Client: The target is a cupin domain-containing protein from Rhodococcus.

Target sequence: MTDEVRVVVTGHDGQGRSVVRDDRPVRRFPVPSAGTVFHLLWGADSLPRFPDDGGADDSVVPFPPVGGIRFVQMMVLPDGKADDATDNVENVHLAEGERPGMHTTASVDCCVVIEGEVWLELSDGVEVHLRQGDSIVQNGTMHGWRNHTDQVARVGVFLVGTEHDGLAPRA

Starting binder: MTAYEQLKDLVDQIENSNDEKEQLKIVKKFIKLMAKSDKNGLITFDDIYKIQKELLKLLKQKSLDKFYDIIMSYAFMFV

Folding the sequences together gives this model.
């Protein structure tokens, strides 16, 4: 497996012609506490209006605002393995504010398993086994990603930020 | 001070510091406070988005690549 994820982004030039805006490698961002590694491919914080240059907003934040989109690849490491990419902040208690393995996001997530196998864990211990080519639509549900194999899995994810009444701020 | 205001103060401290060891301490405080504030329901998703965006922009402007990567990895916990 190549270490590099590539993305090609199109846009319009000043005369409205179709062009390649970006053709680039995409950086890895490990999340050791979750056993995942992300590649942020592209995003927009609001609905774009075409023609445009294909850059969309300065979408540096991984999770989108309401109505914003993100396109990512998510690697899911075998259960019990962690990426050590955050060793230089090892004294920070990152897990205190997180629900390791299970979380809810204010988004609809459209997913396809690119490589390997994953298990989507839902409420009450329900797991859904997904193999290469299988698709998932997550409608803001509490979930966890599991990998009961000894090989890394990869999932493509297109997500749209939504309102979520179950995640309203707690006073 | 609200949780958002406390986080904003930490971003301002990073901006005003020229010492990498001091900046690392402030980044660690930021992550800890953000995690605690989220767990205790003291910060909204909208405020998390805003403050993460501000911090990431600042870190990029100051060429603090190591800290930028740390904050990006942390921010992916919300994905």
């Amino acid at each position: 497996m190549t270490d590099e994820v590539r993305v090609v982004v199109t846009g319009h030039d000043g005369q409205g012609r179709s062009v390649v805006r970006d053709d680039r490698p995409v950086r890895r961002f490990p999340v050791p506490s979750a056993g995942t590694v992300f590649h942020l491919l592209w995003g927009a914080d609001s609905l774009p209006r075409f023609p445009d240059d294909g850059g969309a907003d300065d979408s540096v934040v991984p999770f989108p605002p309401v109505g914003g989109i993100r396109f990512v690849q998510m690697m899911v490491l075998p259960d019990g393995k962690a990426d050590d990419a955050t060793d230089n902040v090892e004294n920070v208690h990152l897990a205190e504010g997180e629900r390791p393995g299970m979380h809810t996001t204010a988004s609809v997530d459209c997913c396809v398993v690119i490589e390997g196998e994953v298990w989507l864990e839902l409420s009450d211990g329900v797991e859904v086994h997904l193999r290469q080519g299988d698709s998932i639509v997550q409608n803001g549900t509490m979930h966890g990603w599991r990998n009961h194999t000894d090989q890394v899995a990869r999932v493509g994810v297109f997500l749209v930020g939504t309102e979520h009444d179950g995640l309203a701020p707690r006073a | 001070m609200t949780a958002y205001e406390q986080l904003k103060d930490l971003v301002d401290q990073i901006e005003n510091s020229n010492d990498e060891k001091e900046q690392l301490k402030i980044v660690k405080k930021f992550i800890k406070l953000m995690a605690k504030s989220d767990k205790n329901g003291l910060i909204t998703f909208d405020d998390i988005y805003k403050i993460q965006k501000e911090l990431l922009k600042l870190l990029k402007q100051k060429s603090l690549d190591k800290f930028y990567d740390i904050i990006m990895s942390y921010a992916f916990m919300f994905v």

Consultant: Every structure and outcome here is a computed prediction, not a measurement.

Client: The binder's Y74, in helix 4, has no steady target contact. If we mutate Y to L at position 74, should we expect improvement?

Consultant: No, expect a decline. Leucine meets the target's H93, but binder V79 leaves target F38 and a backbone hydrogen bond to target R170 disappears. Those losses may outweigh the gains.

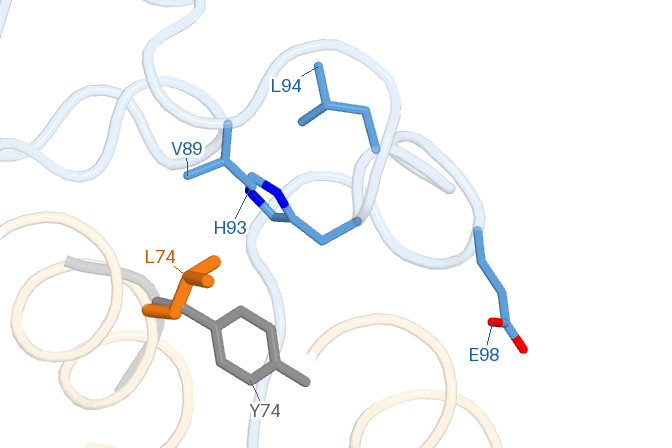
Y to L at position 74 near target H93 and L94, with the old side chain gray, the new one orange and target residues blue. The close-ups each come from a single predicted structure, whose polar contacts are dashed; the text follows the consensus of the predictions, so the two can differ.

Client: Binder Q52, in helix 3, grazes target V61. Is Q to N at position 52 expected to increase affinity?

Consultant: Yes, an increase is expected. Asparagine rests against target F63, as binder I48, Y49 and A75 now do. The shorter side chain may let the helices close around that ring. This becomes the template, the design to beat.

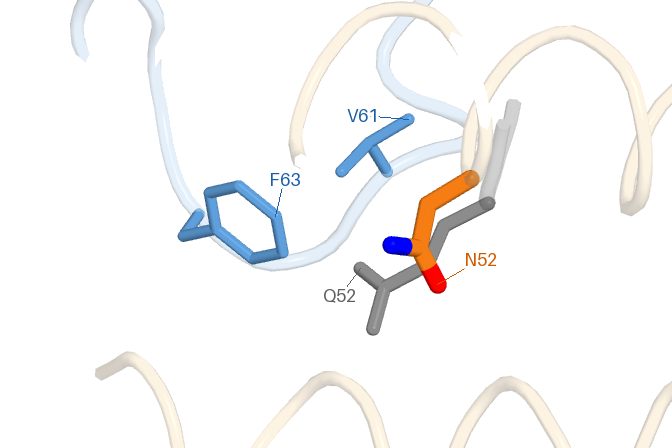
Q to N at position 52, with target V61 and F63.

Client: Binder K53 and D69 form salt bridges with target D45 and R27, while K32 and M77 only brush the target. Can a design with K to I at position 32, K to D at 53, D to P at 69 and M to L at 77 out-bind the template?

Consultant: No, it is predicted to fall far short, with no reliable placement on the target. Aspartate could repel target D45, and proline removes a charge partner and may distort helix 4, but no mutation can be singled out.

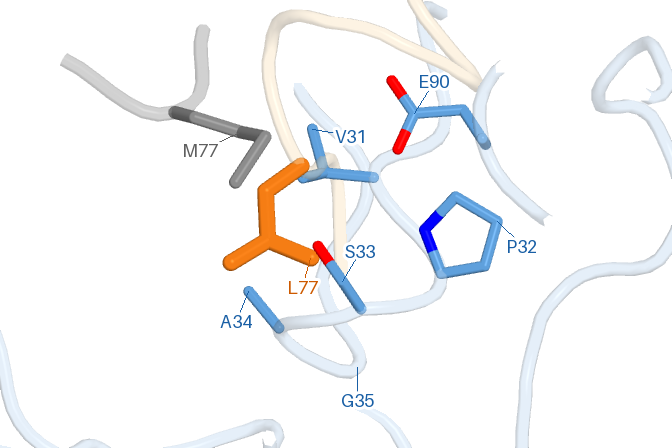
M to L at position 77, laid onto the template's pose near target V31 and E90.

Client: Binder I31 touches target V89 and H93; F45, F78 and V79 all touch target F63, with V79 also reaching F38. Is I to T at position 31, F to W at 45, F to M at 78 and V to M at 79 a predicted improvement?

Consultant: No, a step backward. T31 loses steady contact, W45 keeps target F63, M78 only skims it, and M79 loses target F38. Poorer nonpolar packing is a plausible shared cause.

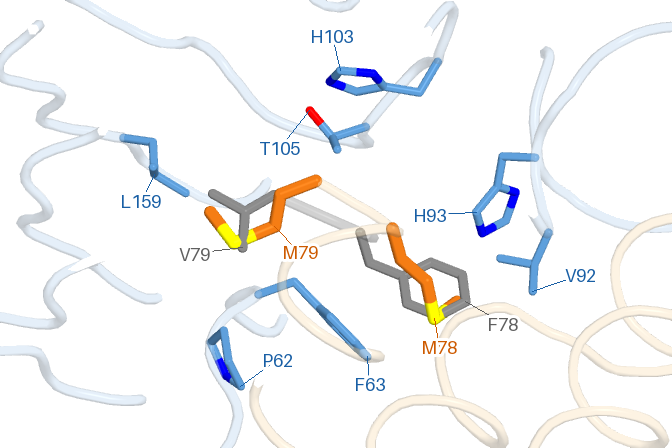
V to M at position 79 and F to M at 78, with target P62, F63 and L159.

Client: Binder F45 and I48 lie against target F63, D46 touches target R170, and K66 has no steady partner. With F to W at position 45, D to Q at 46, I to S at 48 and K to N at 66, should we expect improvement?

Consultant: No, expect a decline. The binder shifts. W45 touches target F63, A106 and L167, and Q46 hydrogen-bonds to target E163. However, binder S48, Y49, A75 and F78 all lack their earlier packing on F63, which may be the cost.

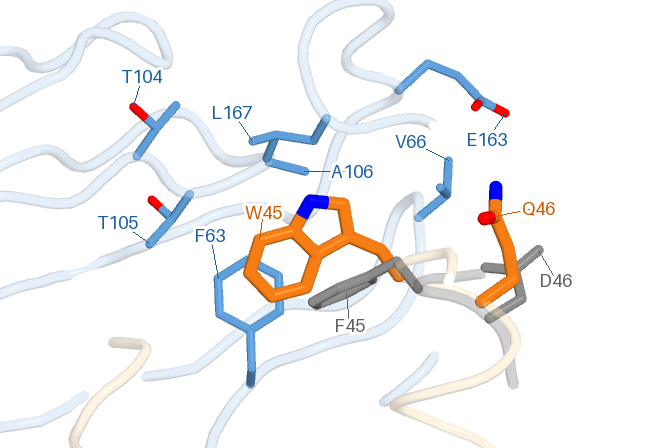
F to W at position 45 and D to Q at 46, with target F63, A106, E163 and L167.

Client: Binder D38, in helix 2, has no steady contact. Is D to E at position 38 expected to increase affinity?

Consultant: Yes, an increase is expected. The longer glutamate just reaches target T104, and binder F45 gains target T105 and L167. Better seating of F45 may be the benefit, although some F63 packing and the salt bridge from binder K53 are lost. This is the new template.

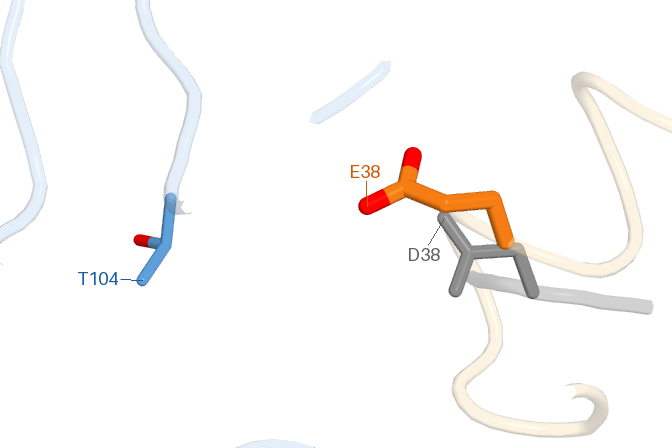
D to E at position 38, with target T104.

Client: Binder E54, in helix 3, also lacks a steady partner. Can E to K at position 54 out-bind the template?

Consultant: No, a tie is predicted. Lysine finds no partner either, which probably makes the charge reversal harmless. Elsewhere, helix 3 trades contacts with target T105, L167 and D45 for F63. The template stays.

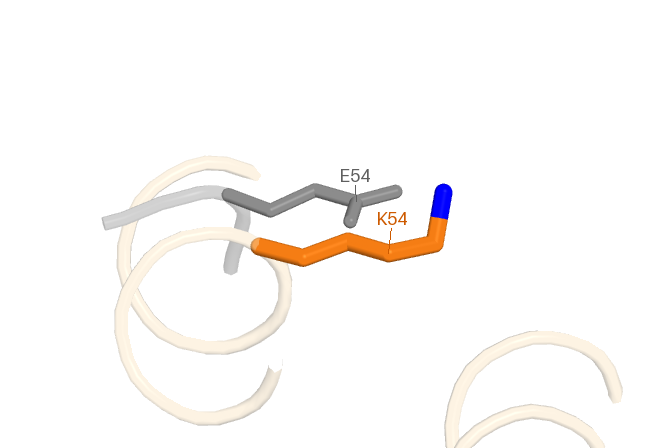
E to K at position 54, with no target residue close enough to draw.

Client: Binder Y49, in helix 3, hydrogen-bonds to target D45 and lies against V61, P64 and P65. Would you predict Y to F at position 49 to be an improvement?

Consultant: No, roughly equal, so we keep tyrosine. Phenylalanine gives up the hydrogen bond but retains the packing and adds target F63, while binder K53 regains its salt bridge. The ring seems to matter more than the hydroxyl.

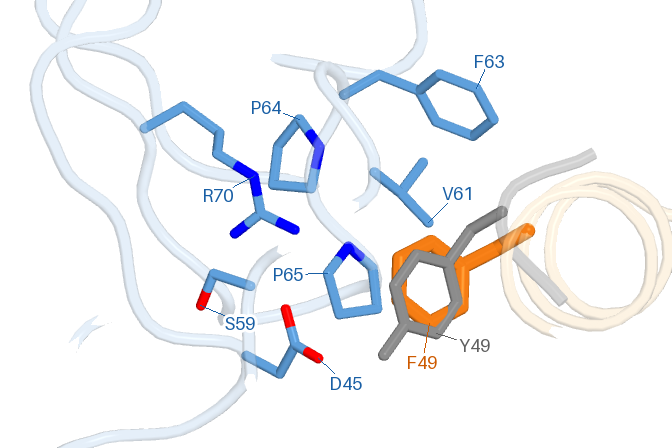
Y to F at position 49, with target D45, V61, F63, P64 and P65.

Client: Binder K32 has no steady contact. F45 touches target F63, T105, A106 and L167, D46 hydrogen-bonds to target V66's backbone, and F76 sits against target F29, F38 and P62. With K to M at position 32, F to L at 45, D to E at 46 and F to Y at 76, should we expect improvement?

Consultant: No, expect a steep decline. The binder moves, L45 merely brushes target A106, and E46 loses the hydrogen bond. Y76 keeps its neighbours but brings a hydroxyl into nonpolar surroundings. Any of these could contribute.

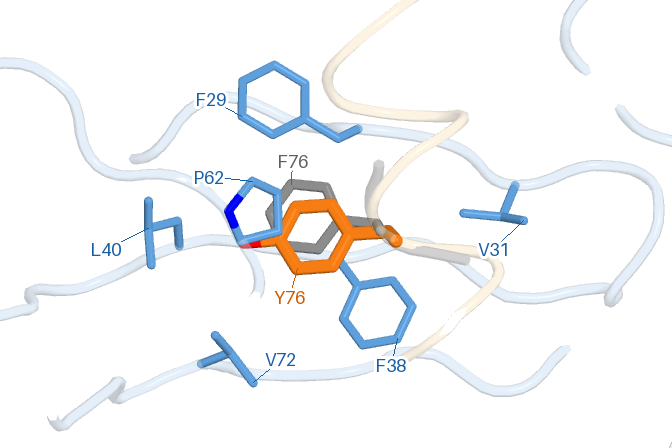
F to Y at position 76, with target F29, F38 and P62.

Client: Binder K28 and A35 have no steady contacts, Y49 spans target D45, V61, P64 and P65, and S73 hydrogen-bonds to target P30's backbone. Is K to V at position 28, A to G at 35, Y to W at 49 and S to T at 73 expected to increase affinity?

Consultant: No, a large decrease is expected. The binder shifts, W49 exchanges target D45, P64 and P65 for P62 and F63, and T73 loses the hydrogen bond. The bulkier side chains may fit poorly, and glycine may loosen helix 2, but their effects cannot be separated.

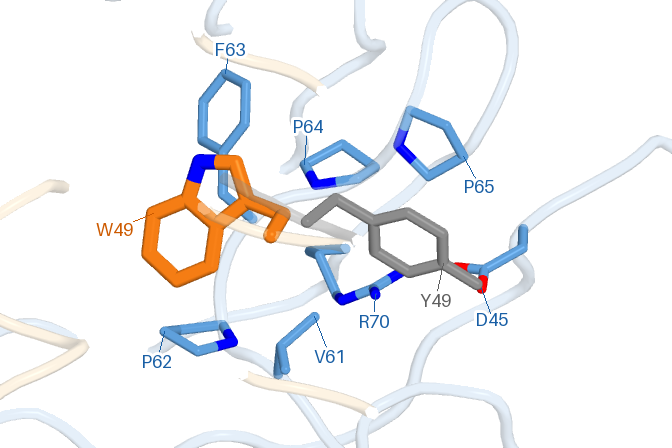
Y to W at position 49, with target V61, P62 and F63.

Client: Again starting from binder Y49, with its hydrogen bond to target D45 and packing along the V61 to P65 loop, can Y to H at position 49 out-bind the template?

Consultant: No, it is predicted to fall short. Histidine keeps the hydrogen bond and target V61 and P65, but loses P64. Since phenylalanine ties without that bond, a six-membered, largely nonpolar ring is probably what suits this loop.

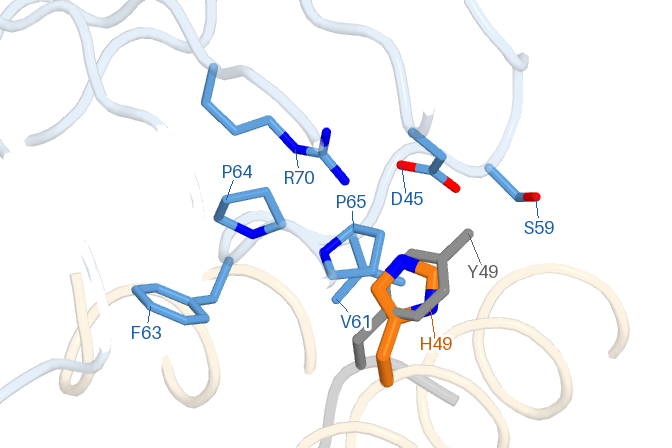
Y to H at position 49, with target D45, V61, P64 and P65.

Client: Binder A75, in helix 4, rests on target P62. Is A to F at position 75 a predicted improvement?

Consultant: No, a big step backward. The ring reaches target P62 and F63, but the binder is displaced: V79 leaves target P62, Y49 leaves P64 and F45 leaves T105. There is probably room for only a small side chain.

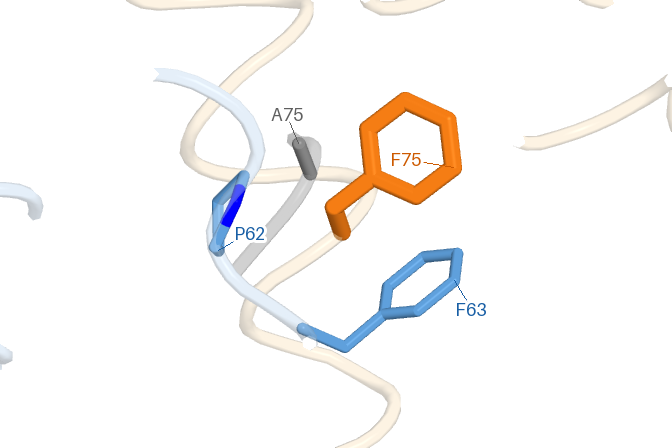
A to F at position 75, with target P62 and F63.

Client: Binder F76, in helix 4, nestles among target F29, F38 and P62. If we mutate F to W at position 76, should we expect improvement?

Consultant: No, expect a sharp decline. Tryptophan reaches target L40 and V72 but loses F29, and binder V79 comes off target P62. The larger ring seems to be the wrong shape for this hydrophobic pocket.

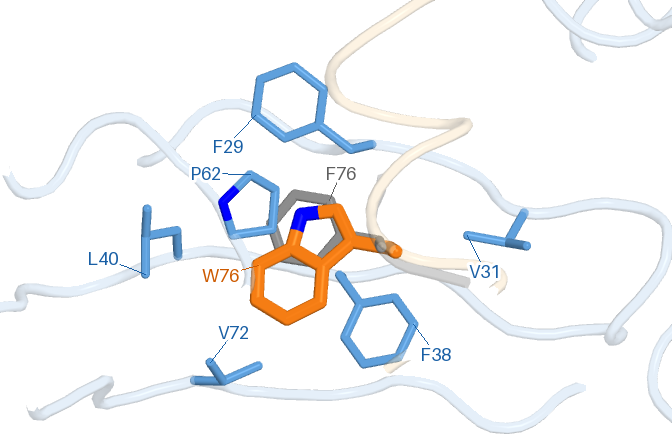
F to W at position 76, with target F29, F38, L40, P62 and V72.

Client: Binder V11, K29 and E54 have no steady contacts, and F78 skims target F63, H103 and T105. Is V to I at position 11, K to E at 29, E to K at 54 and F to Y at 78 expected to increase affinity?

Consultant: Yes, an increase is expected, and all four enter the template. Y78 still only skims the target, the others stay clear, and binder Y74 gains target P32. The contacts do little to explain the gain, and the position 54 mutation alone makes no predicted difference.

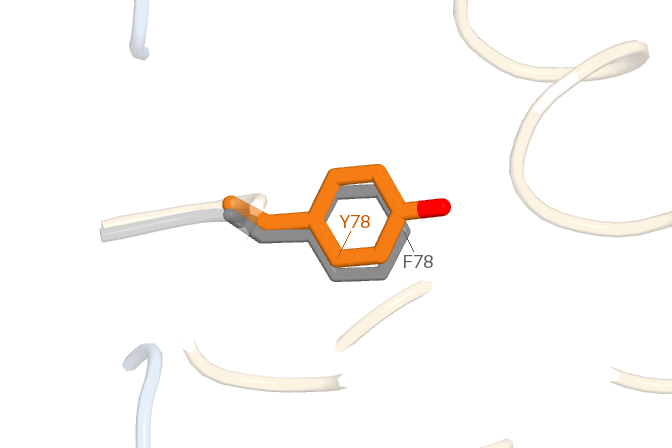
F to Y at position 78, with no target residue close enough to draw.

Client: Binder L56 touches target V61, Y68 brushes target V60, A75 meets target P62, and M77 lies on target V31 and L94. Can L to Y at position 56, Y to R at 68, A to V at 75 and M to N at 77 out-bind the template?

Consultant: No, it is predicted to fall far short, and its position on the target is uncertain. Valine may crowd the tight spot at 75, and asparagine may suit methionine's nonpolar patch poorly, but neither is isolated here.

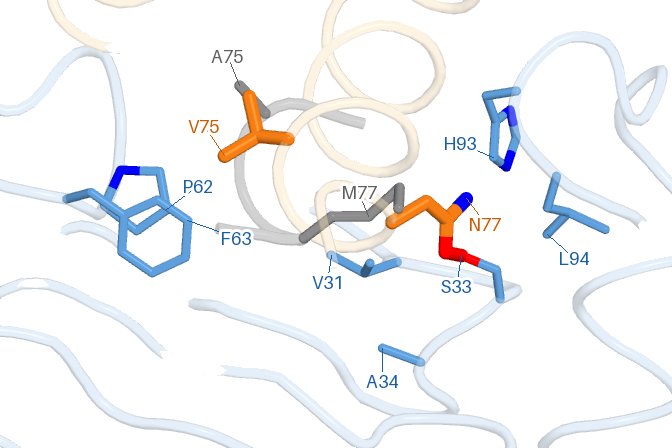
M to N at position 77 and A to V at 75, with target V31, P62 and L94.

Client: Binder F45, in helix 3, covers target F63, T105, A106 and L167. Would F to I at position 45 be a predicted improvement?

Consultant: No, a major step backward. Isoleucine keeps only target L167, and the binder shifts. As with leucine, a smaller aliphatic side chain apparently cannot span the patch. Tryptophan covers more of it, though both designs containing it also rank lower.

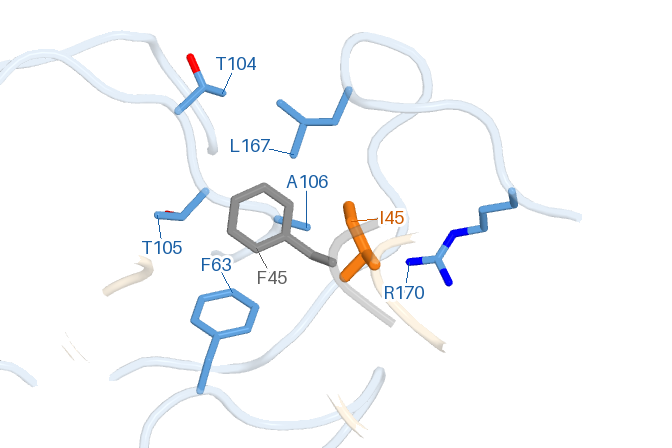
F to I at position 45, with target F63, T105, A106 and L167.

Client: Returning to binder F76, against target F29, F38 and P62, should we expect improvement from F to L at position 76?

Consultant: No, expect a large decline. Leucine touches the same residues, but the binder shifts and its F45 loses target T105. Given the tryptophan and tyrosine designs, the pocket probably favors phenylalanine's particular size and flat, nonpolar face.

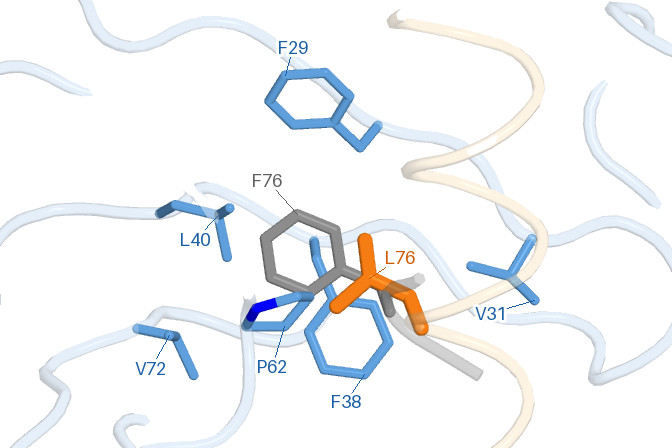
F to L at position 76, with target F29, F38 and P62.

Client: Which design is best overall?

Consultant: The one with V to I at position 11, K to E at 29, D to E at 38, Q to N at 52, E to K at 54 and F to Y at 78. It is predicted to bind far better than the starting binder, with a confidently modelled interface.

Its sequence: MTAYEQLKDLIDQIENSNDEKEQLKIVKEFIKLMAKSEKNGLITFDDIYKINKKLLKLLKQKSLDKFYDIIMSYAFMYV

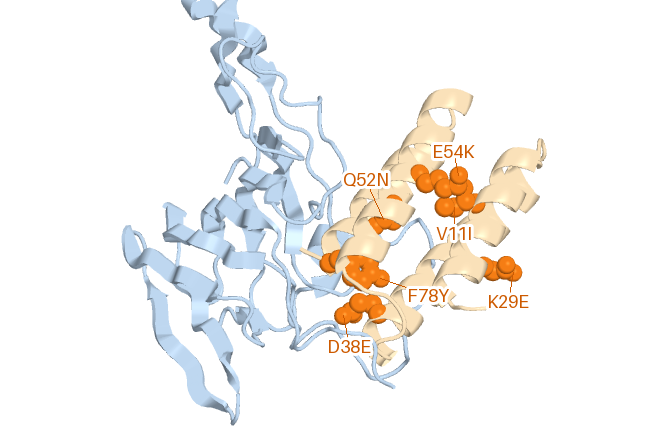
The final complex, with the target pale blue, the binder pale orange and side chains that differ from the start as orange spheres.

Client: What does this target want from a binder?

Consultant: The predictions favor nonpolar packing from helices 3 and 4 around the target's V60 to P65 loop. That means phenylalanine at binder position 76 against target F29, F38 and P62, phenylalanine at 45 across target F63, T105, A106 and L167, tyrosine or phenylalanine at 49, and a small alanine at 75.

Binder L56, M72, Y74, M77 and V79 extend the packing, while D69 pairs with target R27 and S73 hydrogen-bonds to target P30's backbone. Of these, only Y74 is mutated alone, and leucine fares worse there.

The predicted gains come from the margins, including asparagine at 52 and glutamate at 38. The predictions argue against bulk at 75, a larger or smaller side chain at 76, an aliphatic one at 45 and histidine at 49.